The target is a DUF1840 domain-containing protein from Pseudomonadota: MLYTFKSSSSADVLMLGDAAKNLIAIMGKDPTGTQGIVTVEQLPDAITRLRTAIDEDRARQAELERQRSEKDDIADREAGRTGMAAPVGLAQRAWPLLDMLETAHKDAVPVVWGV

The starting binder is a nanobody, numbered sequentially rather than by an antibody scheme: EVQLLESGGGEVQPGGSLRLSCAASGSTISTYAMSWYRQAPGKQREWVSTILSGGWTLYAESVKGRFTISRDNAKNTLYLQMSSLRAEDTAVYYCARLSPNANSLDEGGDYWGQGTLVTVKP

Modelled complex:
């Protein structure tokens, strides 16, 4: 249900189970495992995977917002309004973990969970 | 080549203490994560504890507060201090070096000792 990601170089990152399992899988790790680790040797790959997923999600959200804003611009022009909203996606949920991984890589320490 | 040799097992009463040792040769353990595992008769081997190269220690929930992992780098020896022992702690205890490419803490050992038996009498 609640996952705690830990590293000796950072404060813990707490995350709800479904989001945590998704990010664990993105990092190339088994989300069904009991005690997980990204070793120091594995950090560059995990960071690359997570950055790629975040960037892809941001591009998807920006395109959805452009499509919504085109519709809203038409309606707002007719009504004299402006406005926009974008749903928060993977990037906002994942960036604390990405920050932890990058700090762990800098400090040559692993990241663990389930412990 | 890496060799790990456990010692210190034996019989104890419930509530008792034991200190296990794992003497390493062929590799300096200070640069690796080192782990203890245990296997009770008829059960799967389970992770007990890991000490990471920087000294950070991790424990399975079942042993937190009762077991302490440590190492002496000058002696190239890993230790497990066990206290408040219970019947369910009866197992063969193995030390292992954790692989830099480990998939998890549960299955990550690349070199293993032969084990030392700990029996907690009912």
């Amino acid at each position: 249900m609640l996952y705690t990601f830990k590293s000796s170089s950072s404060a813990d990152v707490l995350m709800l189970g479904d989001a945590a399992k998704n990010l664990i899988a993105i990092m190339g790790k088994d989300p069904t495992g009991t005690q997980g680790i990204v070793t120091v040797e594995q950090l560059p790959d995990a960071i690359t995977r997570l950055r790629t997923a975040i960037d892809e999600d941001r591009a998807r959200q920006a395109e959805l917002e452009r499509q919504r804003s085109e519709k809203d611009d038409i309606a707002d022009r007719e009504a004299g309004r402006t406005g926009m909203a974008a749903p928060v996606g993977l990037a906002q949920r994942a960036w604390p973990l990405l920050d932890m991984l990058e700090t762990a890589h800098k400090d040559a320490v692993p990241v663990v969970w389930g412990v | 080549e890496v060799q790990l040799l456990e010692s210190g097992g034996g019989e104890v009463q419930p509530g008792g203490s034991l200190r296990l040792s794992c003497a390493a040769s062929g590799s300096t353990i200070s640069t690796y994560a080192m782990s203890w595992y245990r296997q009770a008769p008829g059960k799967q081997r389970e992770w007990v504890s890991t000490i990471l190269s920087g000294g950070w220690t991790l424990y399975a929930e079942s042993v937190k507060g009762r077991f302490t992992i440590s190492r002496d780098n000058a002696k190239n020896t890993l230790y497990l201090q066990m206290s408040s022992l219970r019947a369910e702690d009866t197992a063969v205890y193995y030390c292992a070096r954790l692989s830099p490419n480990a998939n998890s803490l549960d299955e990550g050992g690349d070199y293993w000792g032969q084990g030392t038996l700990v029996t907690v009498k009912p």

The site has two patches. The binder's CDR3 loop lies against target Lys29, Thr34, Gln35, Ile37, Thr39, Glu41 and Gln42, hydrogen bonding largely through its backbone. CDR2 covers target Lys6, Ser7, Ser8, Pro110 and Val112, while framework Trp47 rests on target Gln35 and Val115. All structures and effects on binding here are computed, not measured.

Problem. What do the binder substitutions L58M, P100R and L105F do together?

Solution. They are predicted to destabilize the complex greatly. Originally, Leu58 touches target Val112, Pro100 meets Thr39 and Glu41, and Leu105 lies against Gln35 and Ile37. The variant cannot be placed reliably, and the blame cannot be divided.

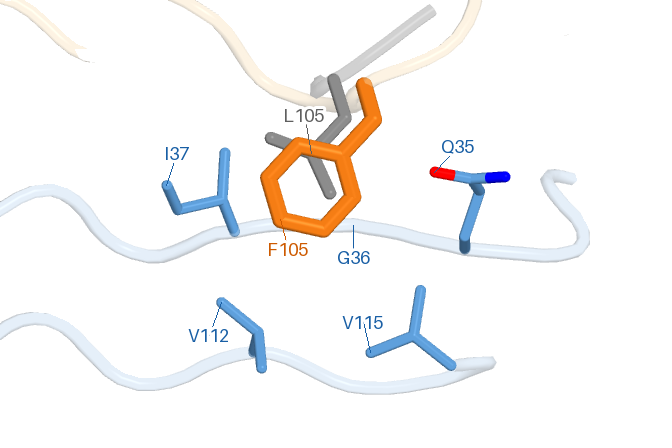
L105F is shown near target Gln35, Ile37 and Val115, with the old side chain gray, the new one orange and target residues blue. Here and below, any dashes link polar atoms that lie close in one sampled model; only those that persist from model to model count as bonds in the text.

Problem. What about L105N alone, again in the starting design?

Solution. It comes out far behind in the prediction, with no dependable binding position. Asparagine is close to leucine in size but polar, so it probably cannot replace the nonpolar packing against target Gln35 and Ile37.

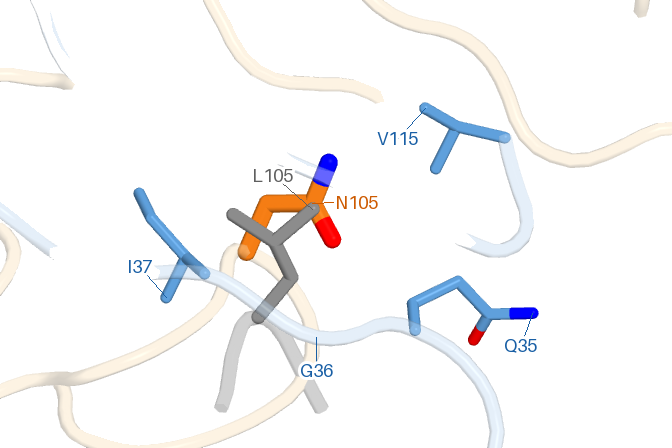
L105N is overlaid on the earlier pose beside target Gln35, Gly36, Ile37 and Val115.

Problem. How does CDR3 respond to A102Q, S104I and D106Q?

Solution. The prediction is a large destabilization, leaving the new contacts uncertain. Beforehand, the Ala102 backbone hydrogen bonds to target Lys29 and Gln42, Asp106 bonds to Thr34, and Ser104 grazes Gln35 and Ile37. Three larger side chains may disturb the loop's fit.

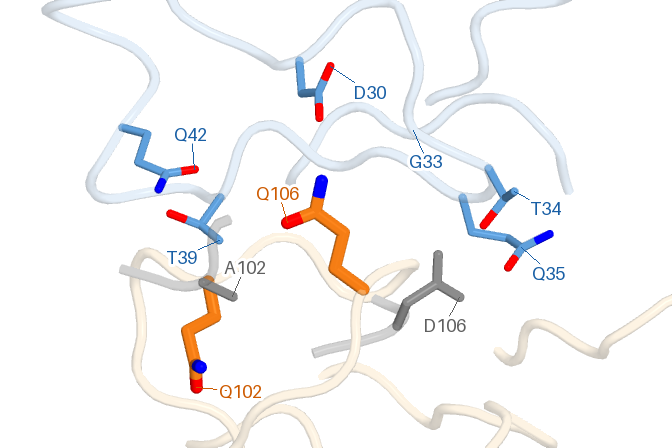
A102Q and D106Q are overlaid on the earlier pose near target Thr34, Gln35 and Gln42.

Problem. What follows from S99Q, A102L and S104Y?

Solution. This step falls far behind in the prediction and finds no settled position. Both serines only brush the target, but light contact need not mean spare room. Added bulk may pull the backbone at 102 away from target Lys29 and Gln42.

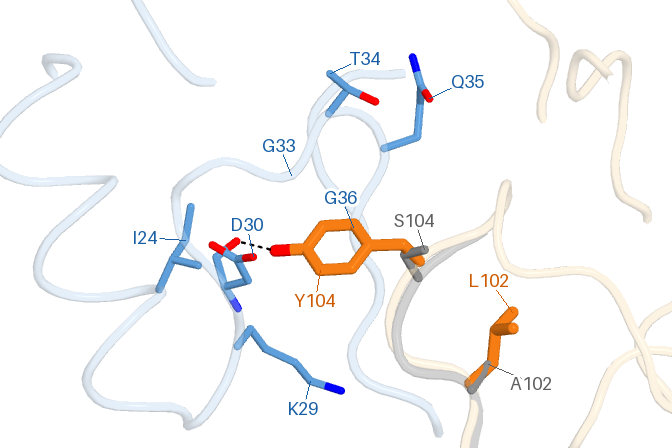
S104Y and A102L appear with target Lys29, Thr34 and Gln35.

Problem. How do T31G, N103D and D106S fare?

Solution. A much less stable complex is predicted, so the start remains the best design so far. Binder position 31 has no steady contact either way, and 103 still only skims target Lys29 and Ile37. Ser106 loses aspartate's hydrogen bond to target Thr34 and most of its contact with Gln35, a plausible but unisolated cause.

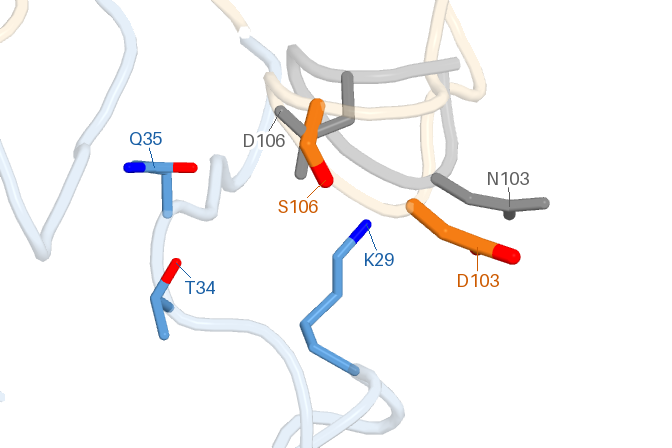
N103D and D106S are drawn with target Lys29, Thr34 and Gln35.

Problem. What does G54D do in CDR2?

Solution. It is predicted to stabilize the complex. Glycine makes no lasting contact, whereas aspartate hydrogen bonds to Ser8 in a target loop. A carboxylate is a good hydrogen bond acceptor, which likely explains the gain. This becomes the best design so far, and Asp54 is carried forward.

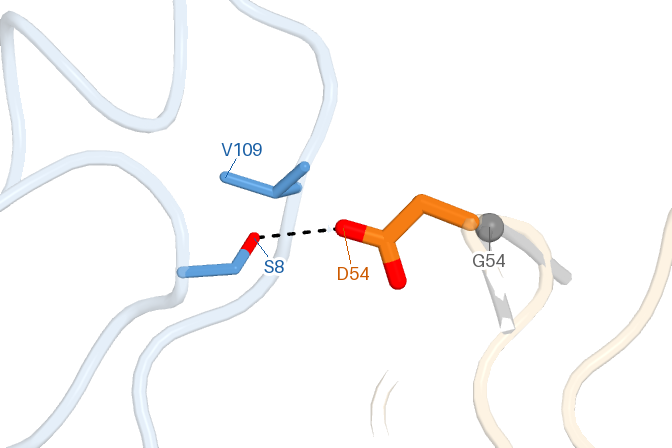
G54D is shown beside target Ser8 and Val109.

Problem. With Asp54 in place, what comes of W56S, P100N and L105T?

Solution. The variant comes out far behind in the prediction, without a reliable placement. Trp56 had covered target Lys6, Ser7, Ser8 and Val112, a span serine cannot match. Replacing Pro100 and Leu105 also alters the packing at target Glu41, Gln35 and Ile37, so both patches may suffer.

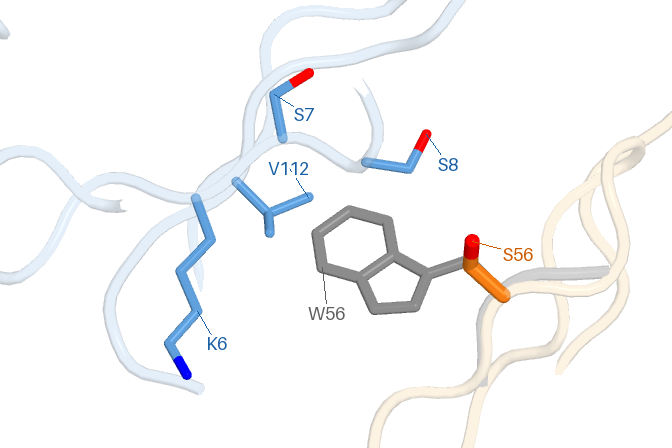
W56S is overlaid on the earlier pose with target Lys6, Ser7, Ser8 and Val112.

Problem. What is the effect of P100D?

Solution. It comes out about level in the prediction and is not kept. Aspartate preserves the backbone hydrogen bond to target Thr39 and the packing against Glu41, although it brings two negative charges close. The backbone bond may matter more here than the side chain.

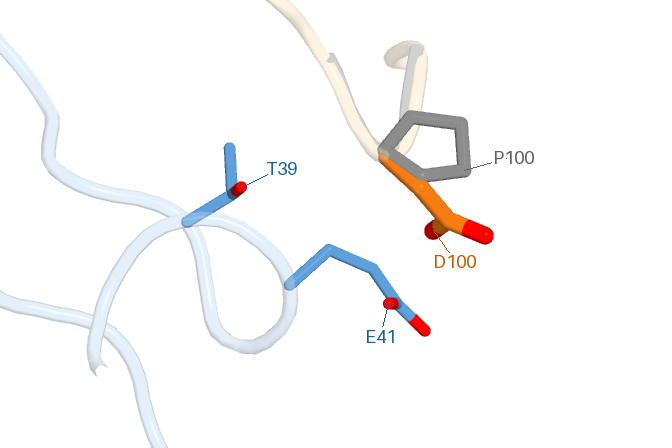
P100D appears beside target Thr39 and Glu41.

Problem. What happens when D106N exchanges an acid for its amide?

Solution. The substitution is predicted to destabilize the complex and is dropped. Asp106 hydrogen bonds to target Thr34 and the Gln35 backbone, while asparagine bonds only to Gln35. Its neighbors shift too: binder Asn103 gains bonds to target Lys29 and Ile37, but Leu105 loses its packing on Ile37, and Trp47 on Gln35. The losses apparently outweigh the gains.

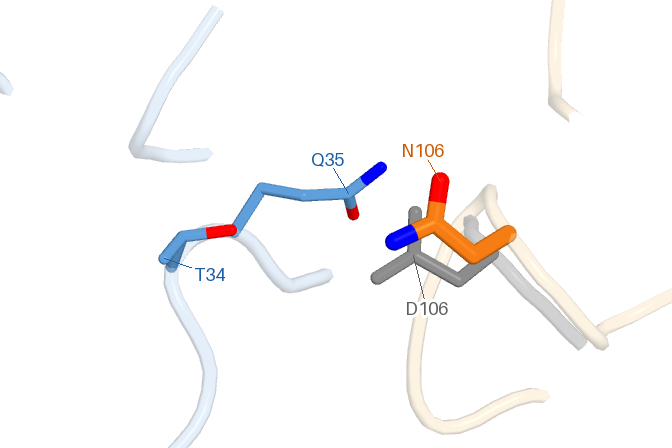
D106N is drawn with target Thr34 and Gln35.

Problem. Where does S104N leave the design?

Solution. Predicted stability is essentially unchanged, and serine stays. Either small polar residue only grazes target Gln35 and Ile37.

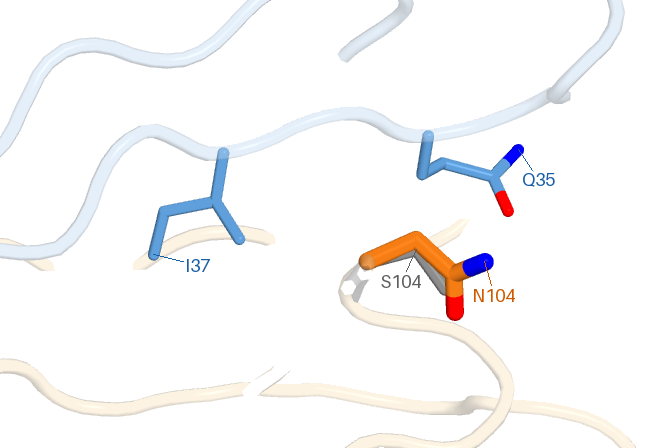
S104N is shown near target Gln35 and Ile37.

Problem. How does the complex take L98Y?

Solution. It is predicted to be severely destabilized, with no trustworthy binding position. Binder Leu98 scarcely reaches target Ile37, so lost contacts do not explain this. Perhaps the ring distorts the base of CDR3.

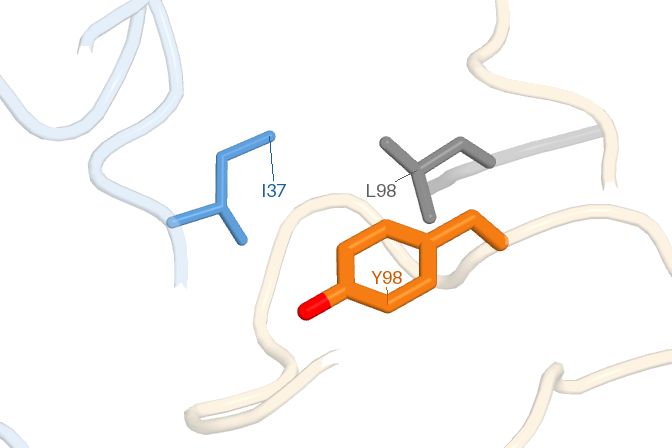
L98Y appears with target Ile37.

Problem. What results from N101H, A102G and L105W?

Solution. The prediction puts this step far behind and cannot place it firmly. All three original residues hydrogen bond through their backbones, to target Gln42, Lys29 or Gln35. Such bonds depend on loop shape, which flexible glycine or the larger rings could alter.

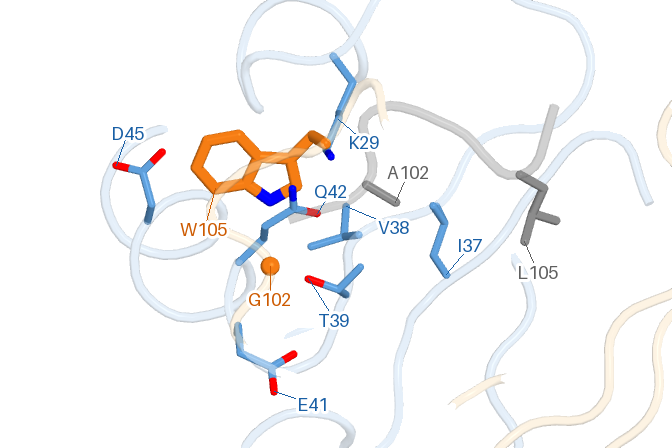
L105W and A102G are overlaid on the earlier pose near target Lys29, Ile37 and Gln42.

Problem. What do L52F, P100D and N103D do together?

Solution. They come out ahead in the prediction, and all three enter the best design so far. Phe52 keeps leucine's contact with target Pro110 and also reaches nonpolar Ile37. Where Asn103 hardly touched, Asp103 forms a salt bridge with target Lys29 and a backbone bond with Ile37. Asp100 retains its position's contacts, while binder Leu105 loses its packing on Ile37.

Since P100D alone is neutral, the other two substitutions are the likelier contributors. Yet N103D makes no salt bridge alongside T31G and D106S, so its value seems to depend on context.

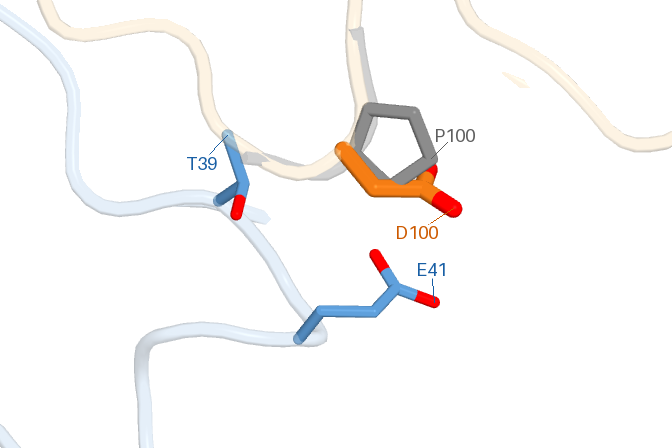
P100D is drawn with target Thr39 and Glu41.

Problem. On this background, what does A33G do in CDR1?

Solution. The prediction is about even, and alanine stays. Neither residue makes a lasting contact with the target, so the methyl group seems dispensable.

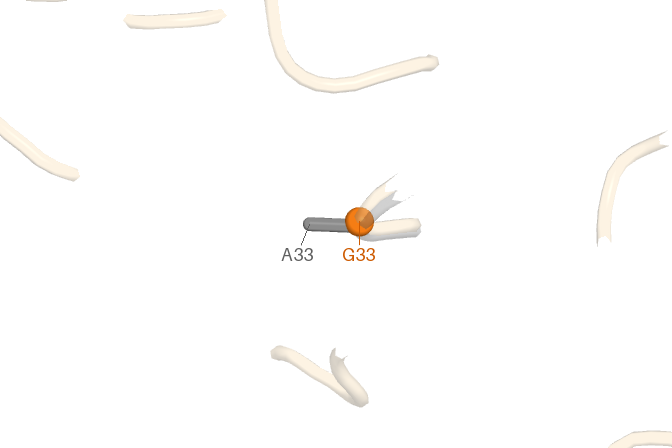
A33G is shown with no target residue near enough to draw.

Problem. How do W56S, L58I and D103E fare?

Solution. They are predicted to destabilize the complex and are set aside. Ile58 keeps leucine's contacts with target Val112 and Val115, but Ser56 trades tryptophan's broad coverage for a faint touch on Ser8. Glu103 loses both the salt bridge to target Lys29 and the backbone bond to Ile37, suggesting that length matters as well as charge. Either position could account for the decline.

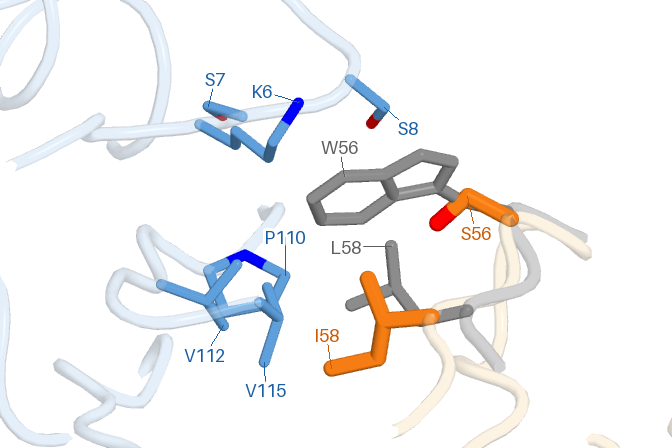
W56S and L58I appear with target Lys6, Ser8, Val112 and Val115.

Problem. What comes of L98I, D100P and L105W?

Solution. This step lands far behind in the prediction. Ile98 loses a slight contact with target Ile37, and Pro100 keeps the Thr39 bond. Trp105 reaches beyond Gln35 to target Gly36, Ile37, Val112 and Val115, even hydrogen bonding to the Gly36 backbone. However, binder Trp47, Phe52 and Leu58 lose their packing on Val115, Ile37 and Val112, respectively. The large ring seems to gain contacts by displacing its neighbors.

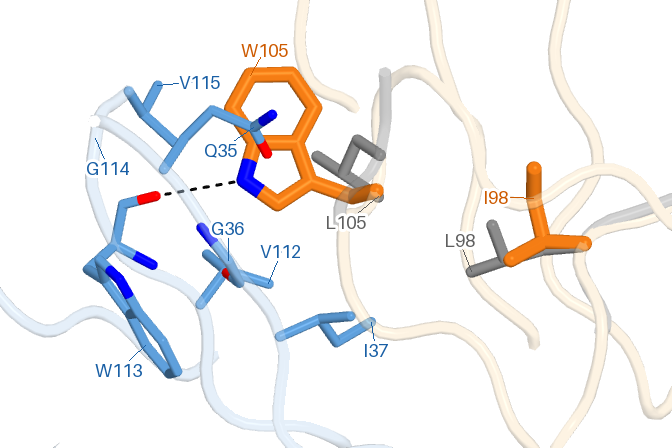
L105W and L98I are shown with target Gln35, Gly36, Ile37, Val112 and Val115.

Problem. What is the effect of D54Y, L58Y and D106L?

Solution. A large destabilization is predicted, and the binding position becomes uncertain. The aspartates had hydrogen bonded to target Ser8 and Gln35, and Leu58 had fitted against Val112 and Val115. Lost polar bonds and crowding are both plausible causes.

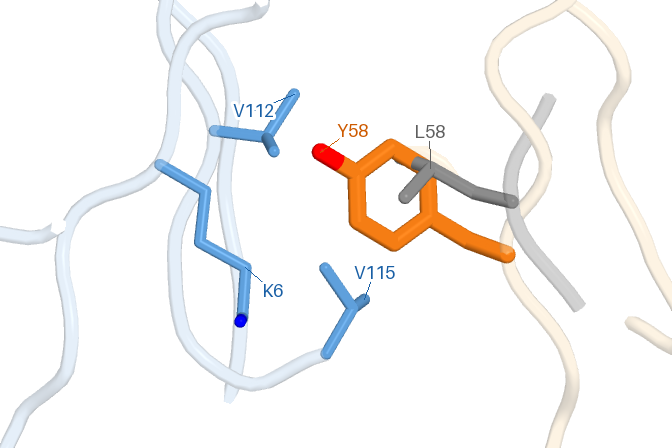
L58Y is drawn beside target Lys6, Val112 and Val115.

Problem. What does T31L change?

Solution. It roughly ties in the prediction and is not adopted. Neither threonine nor leucine at this CDR1 position engages the target steadily.

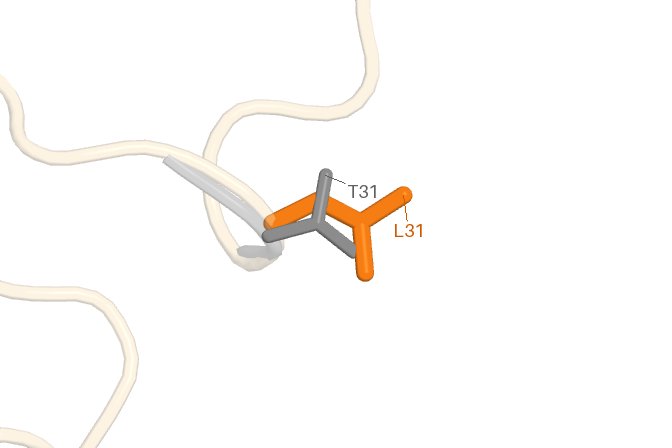
T31L is shown with no target residue close enough to include.

The best design overall carries L52F, G54D, P100D and N103D, and comes out far ahead of the start in the prediction, with a confidently modelled interface: EVQLLESGGGEVQPGGSLRLSCAASGSTISTYAMSWYRQAPGKQREWVSTIFSDGWTLYAESVKGRFTISRDNAKNTLYLQMSSLRAEDTAVYYCARLSDNADSLDEGGDYWGQGTLVTVKP

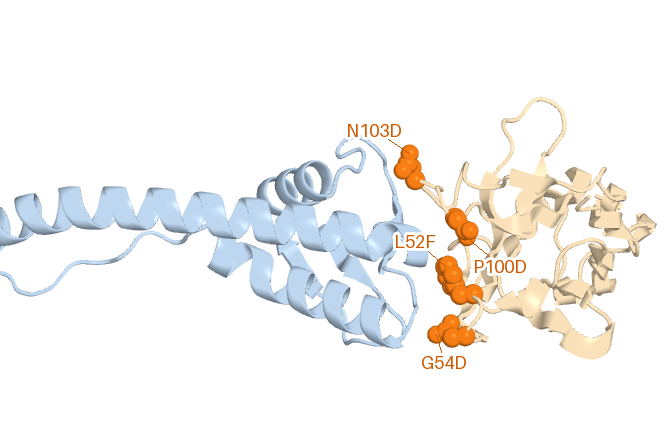
The whole complex has the target pale blue and the binder pale orange, with side chains that differ from the start as orange spheres.

What, then, does this target want? On one patch, the predictions favor aromatic and nonpolar cover: binder Trp56 over target Lys6 to Ser8 and Val112, Phe52 between Ile37 and Pro110, Leu58 on Val112 and Val115, and Trp47 on Val115. Binder Asp54 adds a hydrogen bond to target Ser8, the only gain traced to a single substitution.

On the other patch, they favor a CDR3 whose backbone at 100 to 103 can bond to target Thr39, Gln42, Lys29 and Ile37. The preferred binder has a small Ala102, a short acid at 103 facing target Lys29, and Leu105 and Asp106 against target Gln35. Binder position 100 accepts proline or aspartate, and 31, 33 and 104 tolerate the single substitutions tried. The predictions disfavor tyrosine at 98 and asparagine at 105 or 106. Less certainly, since these come only in combinations, they disfavor shrinking Trp56, replacing Ala102 or putting an aromatic ring at 105.